Client: The target is a DUF2087 domain-containing protein from Collinsella: MDELIDFKKRFLKNGELVSIPKKESYKRIMLLWAVSFFELNTSYTELQVNRVLSQLYPDYAVLRRYLVDYGFLLRDERGLKYEVNRDVHGIES

The starting nanobody, numbered sequentially along its chain, is: QLQLVESGGGLVQAGGSMRLSCAASRNIKYFPMGWHRQAPGKQRELVAKISLVGTDYADSVKGRFTISRDNTKNTVYLQMNSLKVEDTAVYYCAAFGWLSEYSYWGQGTQVTVSS

Computed backbone of the complex, before any changes:
């Protein structure tokens, strides 16, 4: 909880990410924050994912890659559909 | 920080209509947004939500309430028609939802429906 407050202070300005944290604990907090902008039990196209993420960070493709690589967003084999991983609190760094 | 400010509440007779507004400090075009309410002695409940993928409503307000947004004004609305005394509550605007520690909340606006 204290790290969430510190993350918001250091890495956010008016609800936008100003830089990607290098420390893994802050990266995980960033990814939890970012994935919270998506609805559970909902299938998204890549365009829809990009639209959400573009409001959080200009380089939305990097942010999308982190979300998928760290397991916060699940992408099908062809990259056609995305959904939130409902077990995000169980993801180990 | 993202700030949300509700307005439009007040006193209204049963059967009447009222529109609530939630002004955001930034562009919220693709953000999931919702209206919640809390009556005295009751738990806060979701009333309506809007996101990139659509809208959803609590059963108690379906057909009477409509959530919408105006992205040019960074504002979310709740149009409330056919108001009932049981709709009396403090109404809160919220951004995001299912990860509550990451959610943003407005201060609330009182709606009082008199018979």
């Amino acid at each position: 909880m204290d790290e969430l407050i510190d993350f918001k202070k250091r890495f956010l300005k008016n609800g936008e990410l100003v830089s990607i944290p290098k420390k893994e604990s802050y990266k995980r907090i960033m990814l939890l924050w970012a994935v919270s902008f998506f609805e559970l039990n909902t299938s998204y196209t890549e365009l829809q994912v990009n639209r959400v993420l573009s409001q959080l960070y200009p380089d939305y493709a990097v942010l999308r890659r982190y979300l998928v690589d760290y397991g916060f967003l699940l992408r099908d084999e062809r990259g056609l559909k995305y959904e939130v991983n409902r077990d995000v609190h169980g993801i180990e760094s | 920080q993202l700030q949300l400010v509700e307005s439009g509440g007040g006193l209204v007779q049963a059967g009447g209509s009222m529109r609530l507004s939630c002004a955001a400090s930034r562009n919220i075009k693709y953000f999931p947004m919702g209206w919640h309410r809390q009556a005295p002695g009751k738990q806060r409940e979701l009333v309506a939500k809007i996101s990139l993928v659509g809208t959803d409503y609590a059963d108690s307000v379906k057909g009477r309430f409509t959530i919408s947004r105006d992205n040019t004004k960074n504002t979310v609305y709740l149009q409330m028609n056919s108001l009932k005394v049981e709709d009396t509550a403090v109404y809160y605007c919220a951004a995001f939802g299912w990860l509550s520690e990451y959610s943003y909340w407005g201060q609330g606006t009182q709606v009082t429906v008199s018979s």

Consultant: All structures and binding outcomes here are computed rather than measured.

Client: The first trial makes R26Q and F31M in the binder's CDR1. R26 forms a salt bridge with target E16 and hydrogen bonds to the backbone of G15 and Q55, while F31 rests against target F37, Q55 and L56. What happens?

Consultant: Predicted affinity falls sharply, and no reliable pose emerges. Losing either the positive charge or the aromatic ring could be responsible. The starting design remains the baseline, which changes only when a variant improves on it.

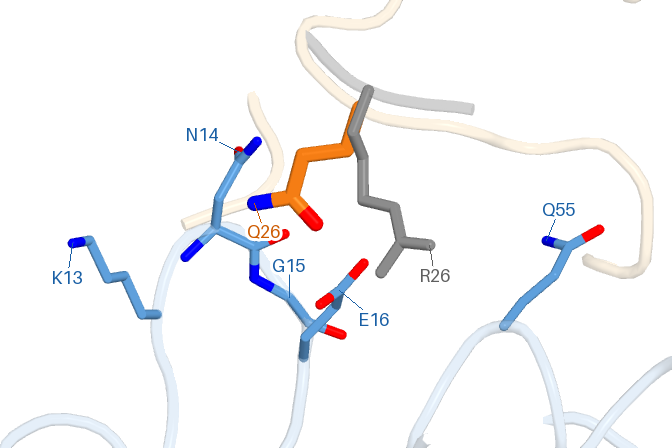
R26Q overlaid on the baseline pose near target G15, E16 and Q55, with the old side chain gray, the new one orange and target residues blue. Throughout, dashed lines are the polar contacts of just the one model drawn; the text goes by what most predictions agree on, which may be fewer bonds.

Client: What about L99F in CDR3? The leucine touches target L32, S36 and H89.

Consultant: It is strongly disfavored by the calculation. The binder's placement becomes uncertain, perhaps because a larger, rigid ring fits poorly where the leucine sits.

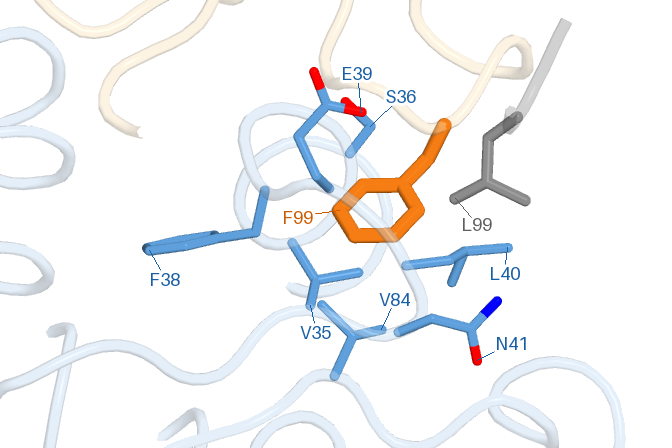
L99F overlaid on the baseline pose, with target V35, S36 and L40.

Client: Next door is S100G, at a serine with no consistent target contact.

Consultant: The modelled interaction gets much weaker, with no dependable pose. Contacts don't explain this, though glycine might loosen the loop that positions binder W98, L99 and Y102.

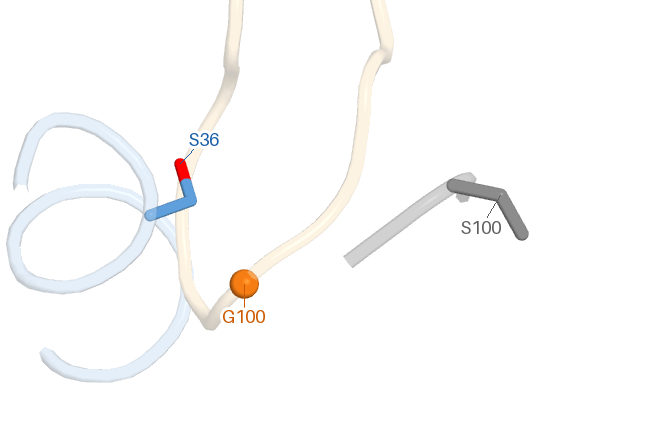
S100G superimposed on the baseline near target S36.

Client: How do I28V and Y30D fare in CDR1? I28 only grazes target Q55. Y30 lies against target R51, V52 and Q55, and its backbone hydrogen bonds to Q55.

Consultant: Predicted affinity is essentially unchanged, so neither is kept. V28 makes no lasting contact, while D30 forms a salt bridge with target R51. That charge pair may roughly offset the lost aromatic packing.

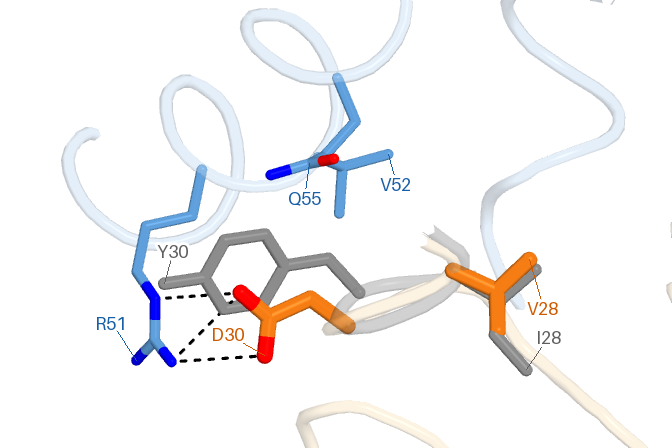
Y30D and I28V with target R51, V52 and Q55.

Client: In CDR2, S51 hydrogen bonds to target E39. What does S51D do?

Consultant: The predicted effect is strongly negative. There is no trustworthy pose, but replacing a hydrogen bond donor with a carboxylate would plausibly both remove the bond and repel the glutamate.

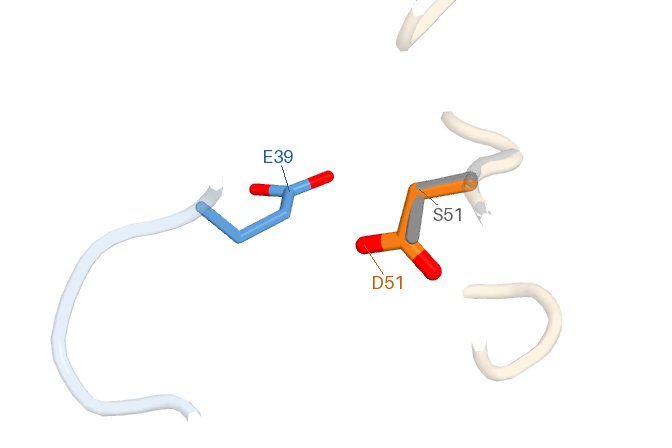
S51D overlaid on the baseline pose beside target E39.

Client: Now V53G with Y102W. V53 in CDR2 contacts target T42 and Y44, and Y102 in CDR3 sits against target L4, L32 and W33.

Consultant: Predicted affinity is far lower, and the binding geometry is unresolved. One mutation removes a small hydrophobic side chain and the other enlarges a ring, so either could disturb packing.

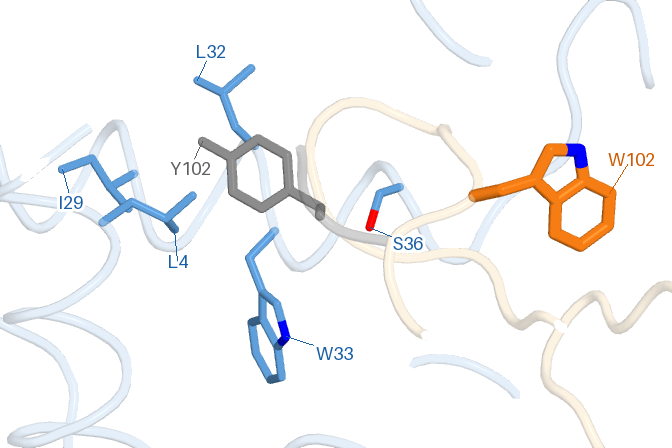
Y102W superimposed on the baseline among target L4, L32 and W33.

Client: And Y102W alone, at that same hydrophobic patch?

Consultant: Predicted affinity falls, though less steeply, again without a reliable pose. The indole may be too bulky for the tyrosine's site. The comparison also suggests that V53G adds its own cost to the pair.

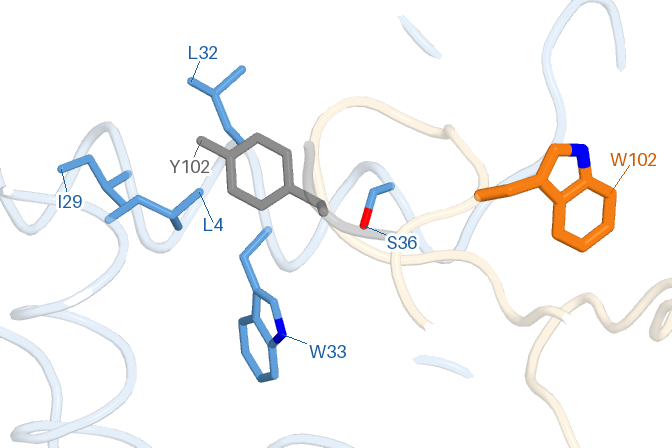
Y102W overlaid on the baseline pose near target I29, L32, W33 and S36.

Client: What about F31L with L99G? F31 meets target F37, Q55 and L56, and L99 meets target L32, S36 and H89.

Consultant: The modelled interaction gets far weaker, leaving the new contacts uncertain. Both mutations remove hydrophobic surface, which probably leaves gaps, but their shares can't be separated.

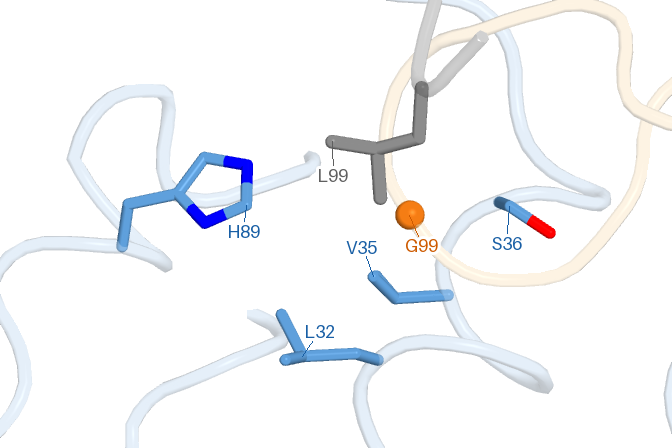
L99G superimposed on the baseline near target L32, S36 and H89.

Client: Y30D returns with D56T. The tyrosine touches target R51, V52 and Q55, whereas D56 in CDR2 has no regular partner on the target.

Consultant: The pair is disfavored by the calculation and yields no dependable pose. Since Y30D is tolerated alongside I28V, suspicion falls on D56T, though the contacts offer no explanation.

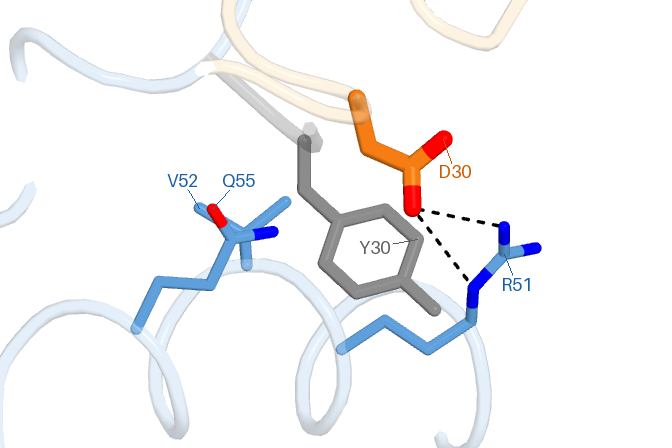
Y30D beside target R51, V52 and Q55.

Client: Next are V53L and E101L. V53 leans on target T42 and Y44, and E101 in CDR3 touches target L4.

Consultant: Predicted affinity is lower, and the binder can't be placed with confidence. Leucine may crowd the valine's site, or the glutamate may suit a partly exposed position better than a nonpolar residue does.

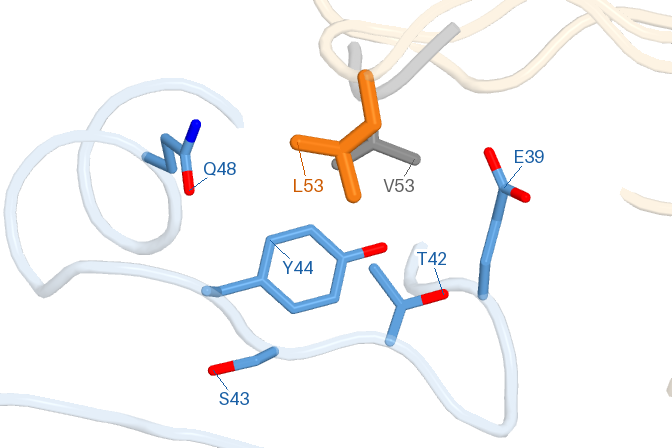
V53L near target T42, Y44 and Q48.

Client: What does S51G do, at the serine that hydrogen bonds to target E39?

Consultant: Predicted affinity falls steeply, with no clear pose. Glycine brings no charge, so repulsion can't account for both substitutions here. Their shared loss is the serine hydroxyl, which points to that hydrogen bond as important.

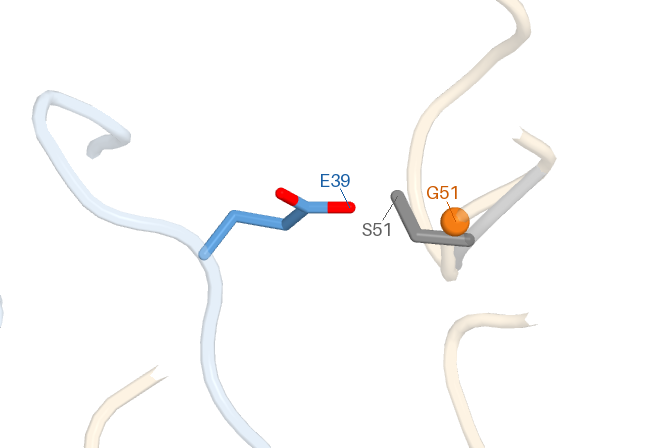
S51G overlaid on the baseline pose beside target E39.

Client: Now Y30D with L52V. Y30 covers target R51, V52 and Q55, and binder L52 in CDR2 touches target Q48.

Consultant: Predicted affinity rises, and both mutations enter the baseline. D30 rests against target R51. The binder's new V52 fits against target Y44, Q48, R51 and V52, and its backbone hydrogen bonds to Q48. Elsewhere, binder Q1 and E101 gain hydrogen bonds with target K8, and R26 gains one with target Q55, while W98 loses its packing against target V35. The shorter valine may let CDR2 settle closer to the target helix, although no trial isolates it.

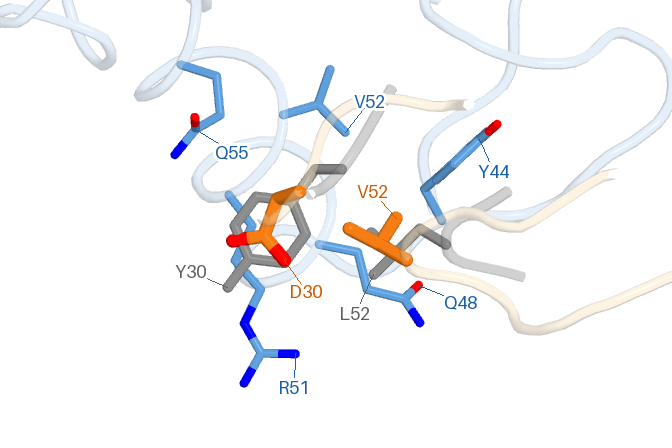
Y30D and L52V with target Y44, Q48, R51 and V52.

Client: On that baseline, what about R26K with Y104F? R26 pairs with target E16, touches N14 and hydrogen bonds to G15 and Q55. Y104 in CDR3 hydrogen bonds to target W33 and contacts F37.

Consultant: The predicted effect is negative. K26 keeps the salt bridge and touches Q55, but lacks arginine's hydrogen bonds. F104 lies against target G15, F37 and L56, without the bond to W33. Binder Q1 shifts from target K8 to N14 and E16, and binder S25 loses its bonds to N14. The missing hydrogen bonds probably outweigh the new contacts, with either mutation potentially responsible.

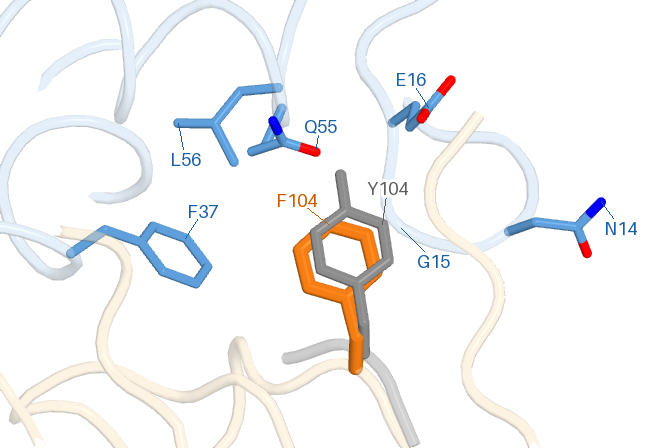
Y104F near target G15, F37 and L56, with the baseline binder overlaid on the new pose.

Client: And W98T? This CDR3 tryptophan touches target S36, L40, V84 and V88, and hydrogen bonds to the backbone of V35 and F38.

Consultant: It is heavily disfavored by the calculation, and no convincing pose remains. Threonine is presumably too small to cover that largely hydrophobic surface while reaching the target backbone.

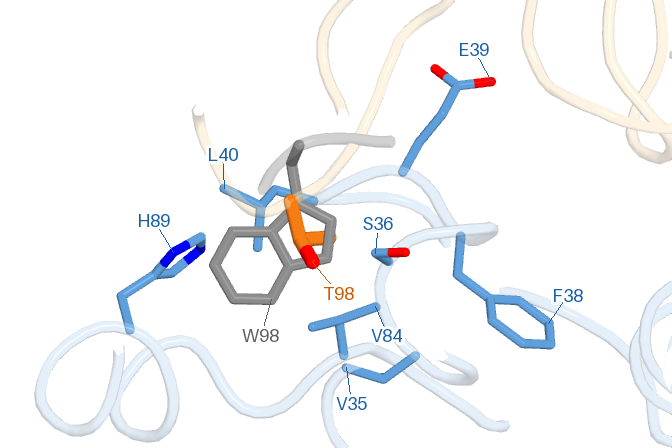
W98T with target V35, F38, L40 and V84.

Client: Next come K49L and V52E in CDR2. K49 forms a salt bridge with target E39, and binder V52 sits against target Y44, Q48, R51 and V52.

Consultant: Predicted affinity is much lower, with the geometry undetermined. Leucine can't make the salt bridge, and glutamate puts a longer, charged side chain into a packed site. Either could hurt, even with target R51 nearby.

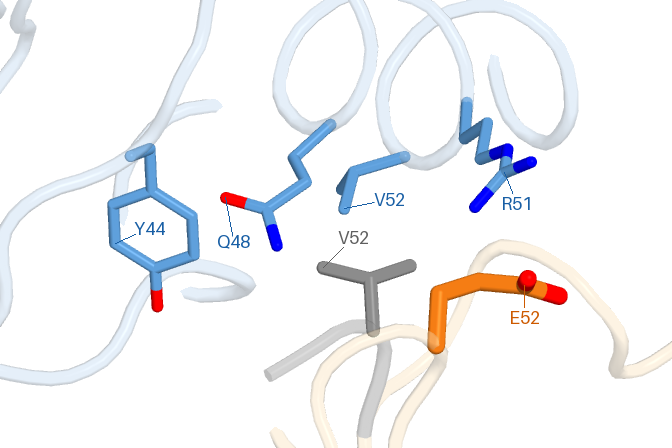
V52E superimposed on the baseline near target Y44, Q48 and R51.

Client: What about V52T, at that same site, with Y104L, which replaces the tyrosine contacting target W33 and F37?

Consultant: The modelled interaction gets much weaker, and new contacts can't be assigned. Threonine keeps valine's shape but adds polarity, while leucine lacks tyrosine's ring and hydroxyl. The cost could come from burying a polar group, losing the tyrosine's contacts, or both.

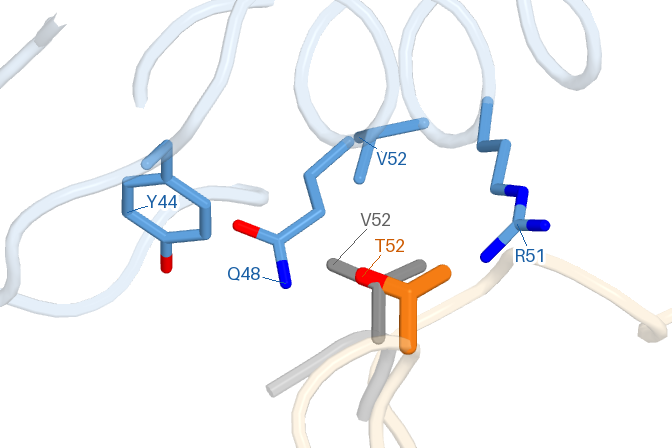
V52T overlaid on the baseline pose near target Y44, Q48 and R51.

Client: How do L99F and Y102W behave together? In this baseline, L99 touches target S36 and H89, and Y102 touches target L4, L32 and W33.

Consultant: The predicted effect is large and negative, with no settled pose. Each is also disfavored alone in the starting design, consistent with little spare room around this part of CDR3.

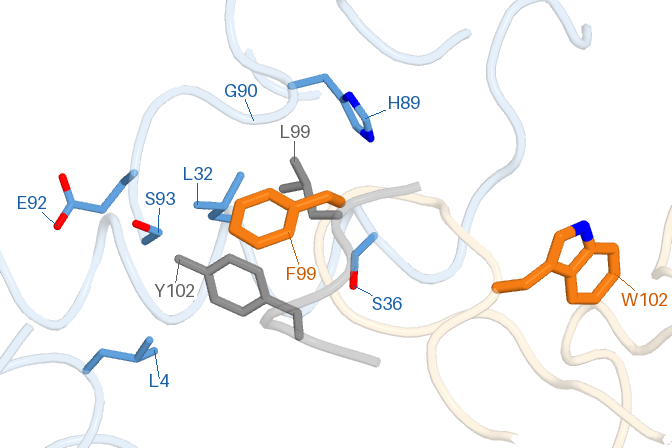
L99F and Y102W with target L4, L32, S36 and H89.

Client: Now P32I in CDR1 with F96G in CDR3. P32 contacts target F37, and F96 at this stage only brushes target S36.

Consultant: The pair is favored by the calculation and joins the baseline. I32 reaches both target F37 and E39, while G96 lightly touches S36 and F37. Binder G97 gains a backbone-to-backbone hydrogen bond with target S36, as W98 stops packing against that serine. Removing an underused ring may let the loop approach, and isoleucine may add useful packing, but neither can be credited alone.

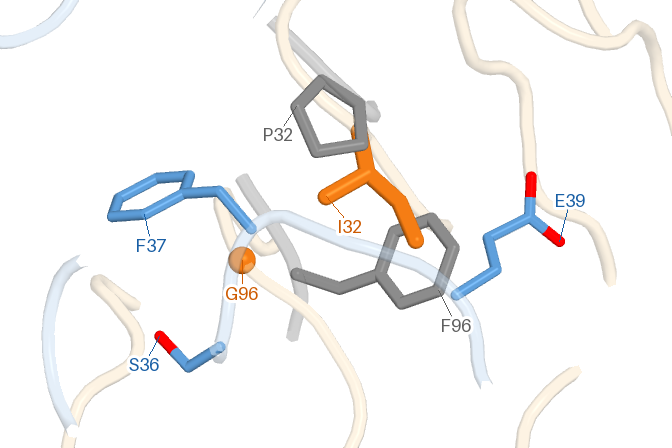
P32I and F96G with target S36, F37 and E39.

Client: What does I32F do, replacing the isoleucine that touches target F37 and E39?

Consultant: The modelled interaction gets stronger, and the mutation is kept. F32 lies against target F38 and E39, and its backbone hydrogen bonds to that of target F37. Binder Q1, D30 and W98 gain packing against target K8, V52 and V35, respectively, while S25 loses its bonds to target N14 and R26 loses a bond to target Q55. The ring probably fills this space better and helps align the two backbones.

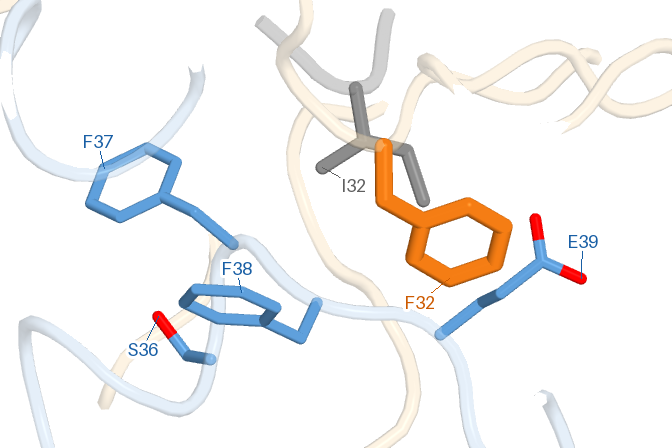
I32F beside target F37, F38 and E39.

Client: Which design is best overall?

Consultant: The one carrying Y30D, P32F, L52V and F96G relative to the start. Its predicted affinity is far higher, and its interface is modelled with confidence: QLQLVESGGGLVQAGGSMRLSCAASRNIKDFFMGWHRQAPGKQRELVAKISVVGTDYADSVKGRFTISRDNTKNTVYLQMNSLKVEDTAVYYCAAGGWLSEYSYWGQGTQVTVSS

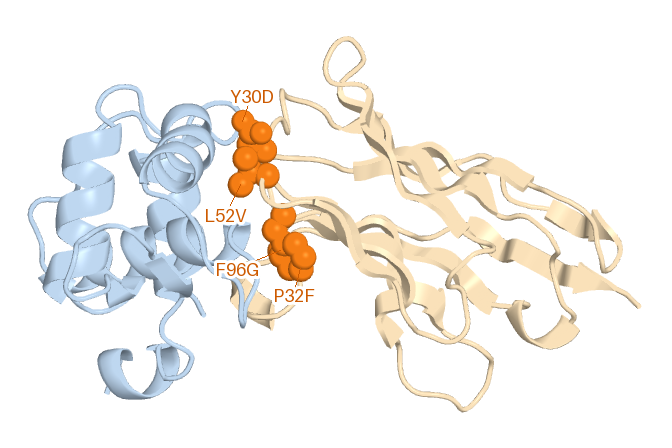
The final complex, with the target pale blue, the binder pale orange and side chains that differ from the start as orange spheres.

Client: What does this target want from a binder?

Consultant: The predictions favor a close fit along target residues S36 to E39. That means an aromatic ring at binder position 32, and K49 and S51 offering a positive charge and a hydroxyl to target E39. Glycine at 96 accompanies this fit, though its own contribution is unknown.

In CDR3, they favor the large W98 against target V35, L40, V84 and V88, leucine at 99, and tyrosines at 102 and 104 around target W33. Near target Y44, Q48 and R51, the preferred design has compact valines at 52 and 53, with D30 pairing with R51. It also retains R26 for hydrogen bonds to the target backbone and F31 against target F37 and L56. The evidence for positions 26, 30, 31, 49, 52, 53 and 104 comes from paired mutations, so it is less direct.

The predictions argue against extra bulk at 99 or 102, shrinking W98, removing the hydroxyl at 51, and glycine at 100, where even a residue with no steady target contact appears to matter.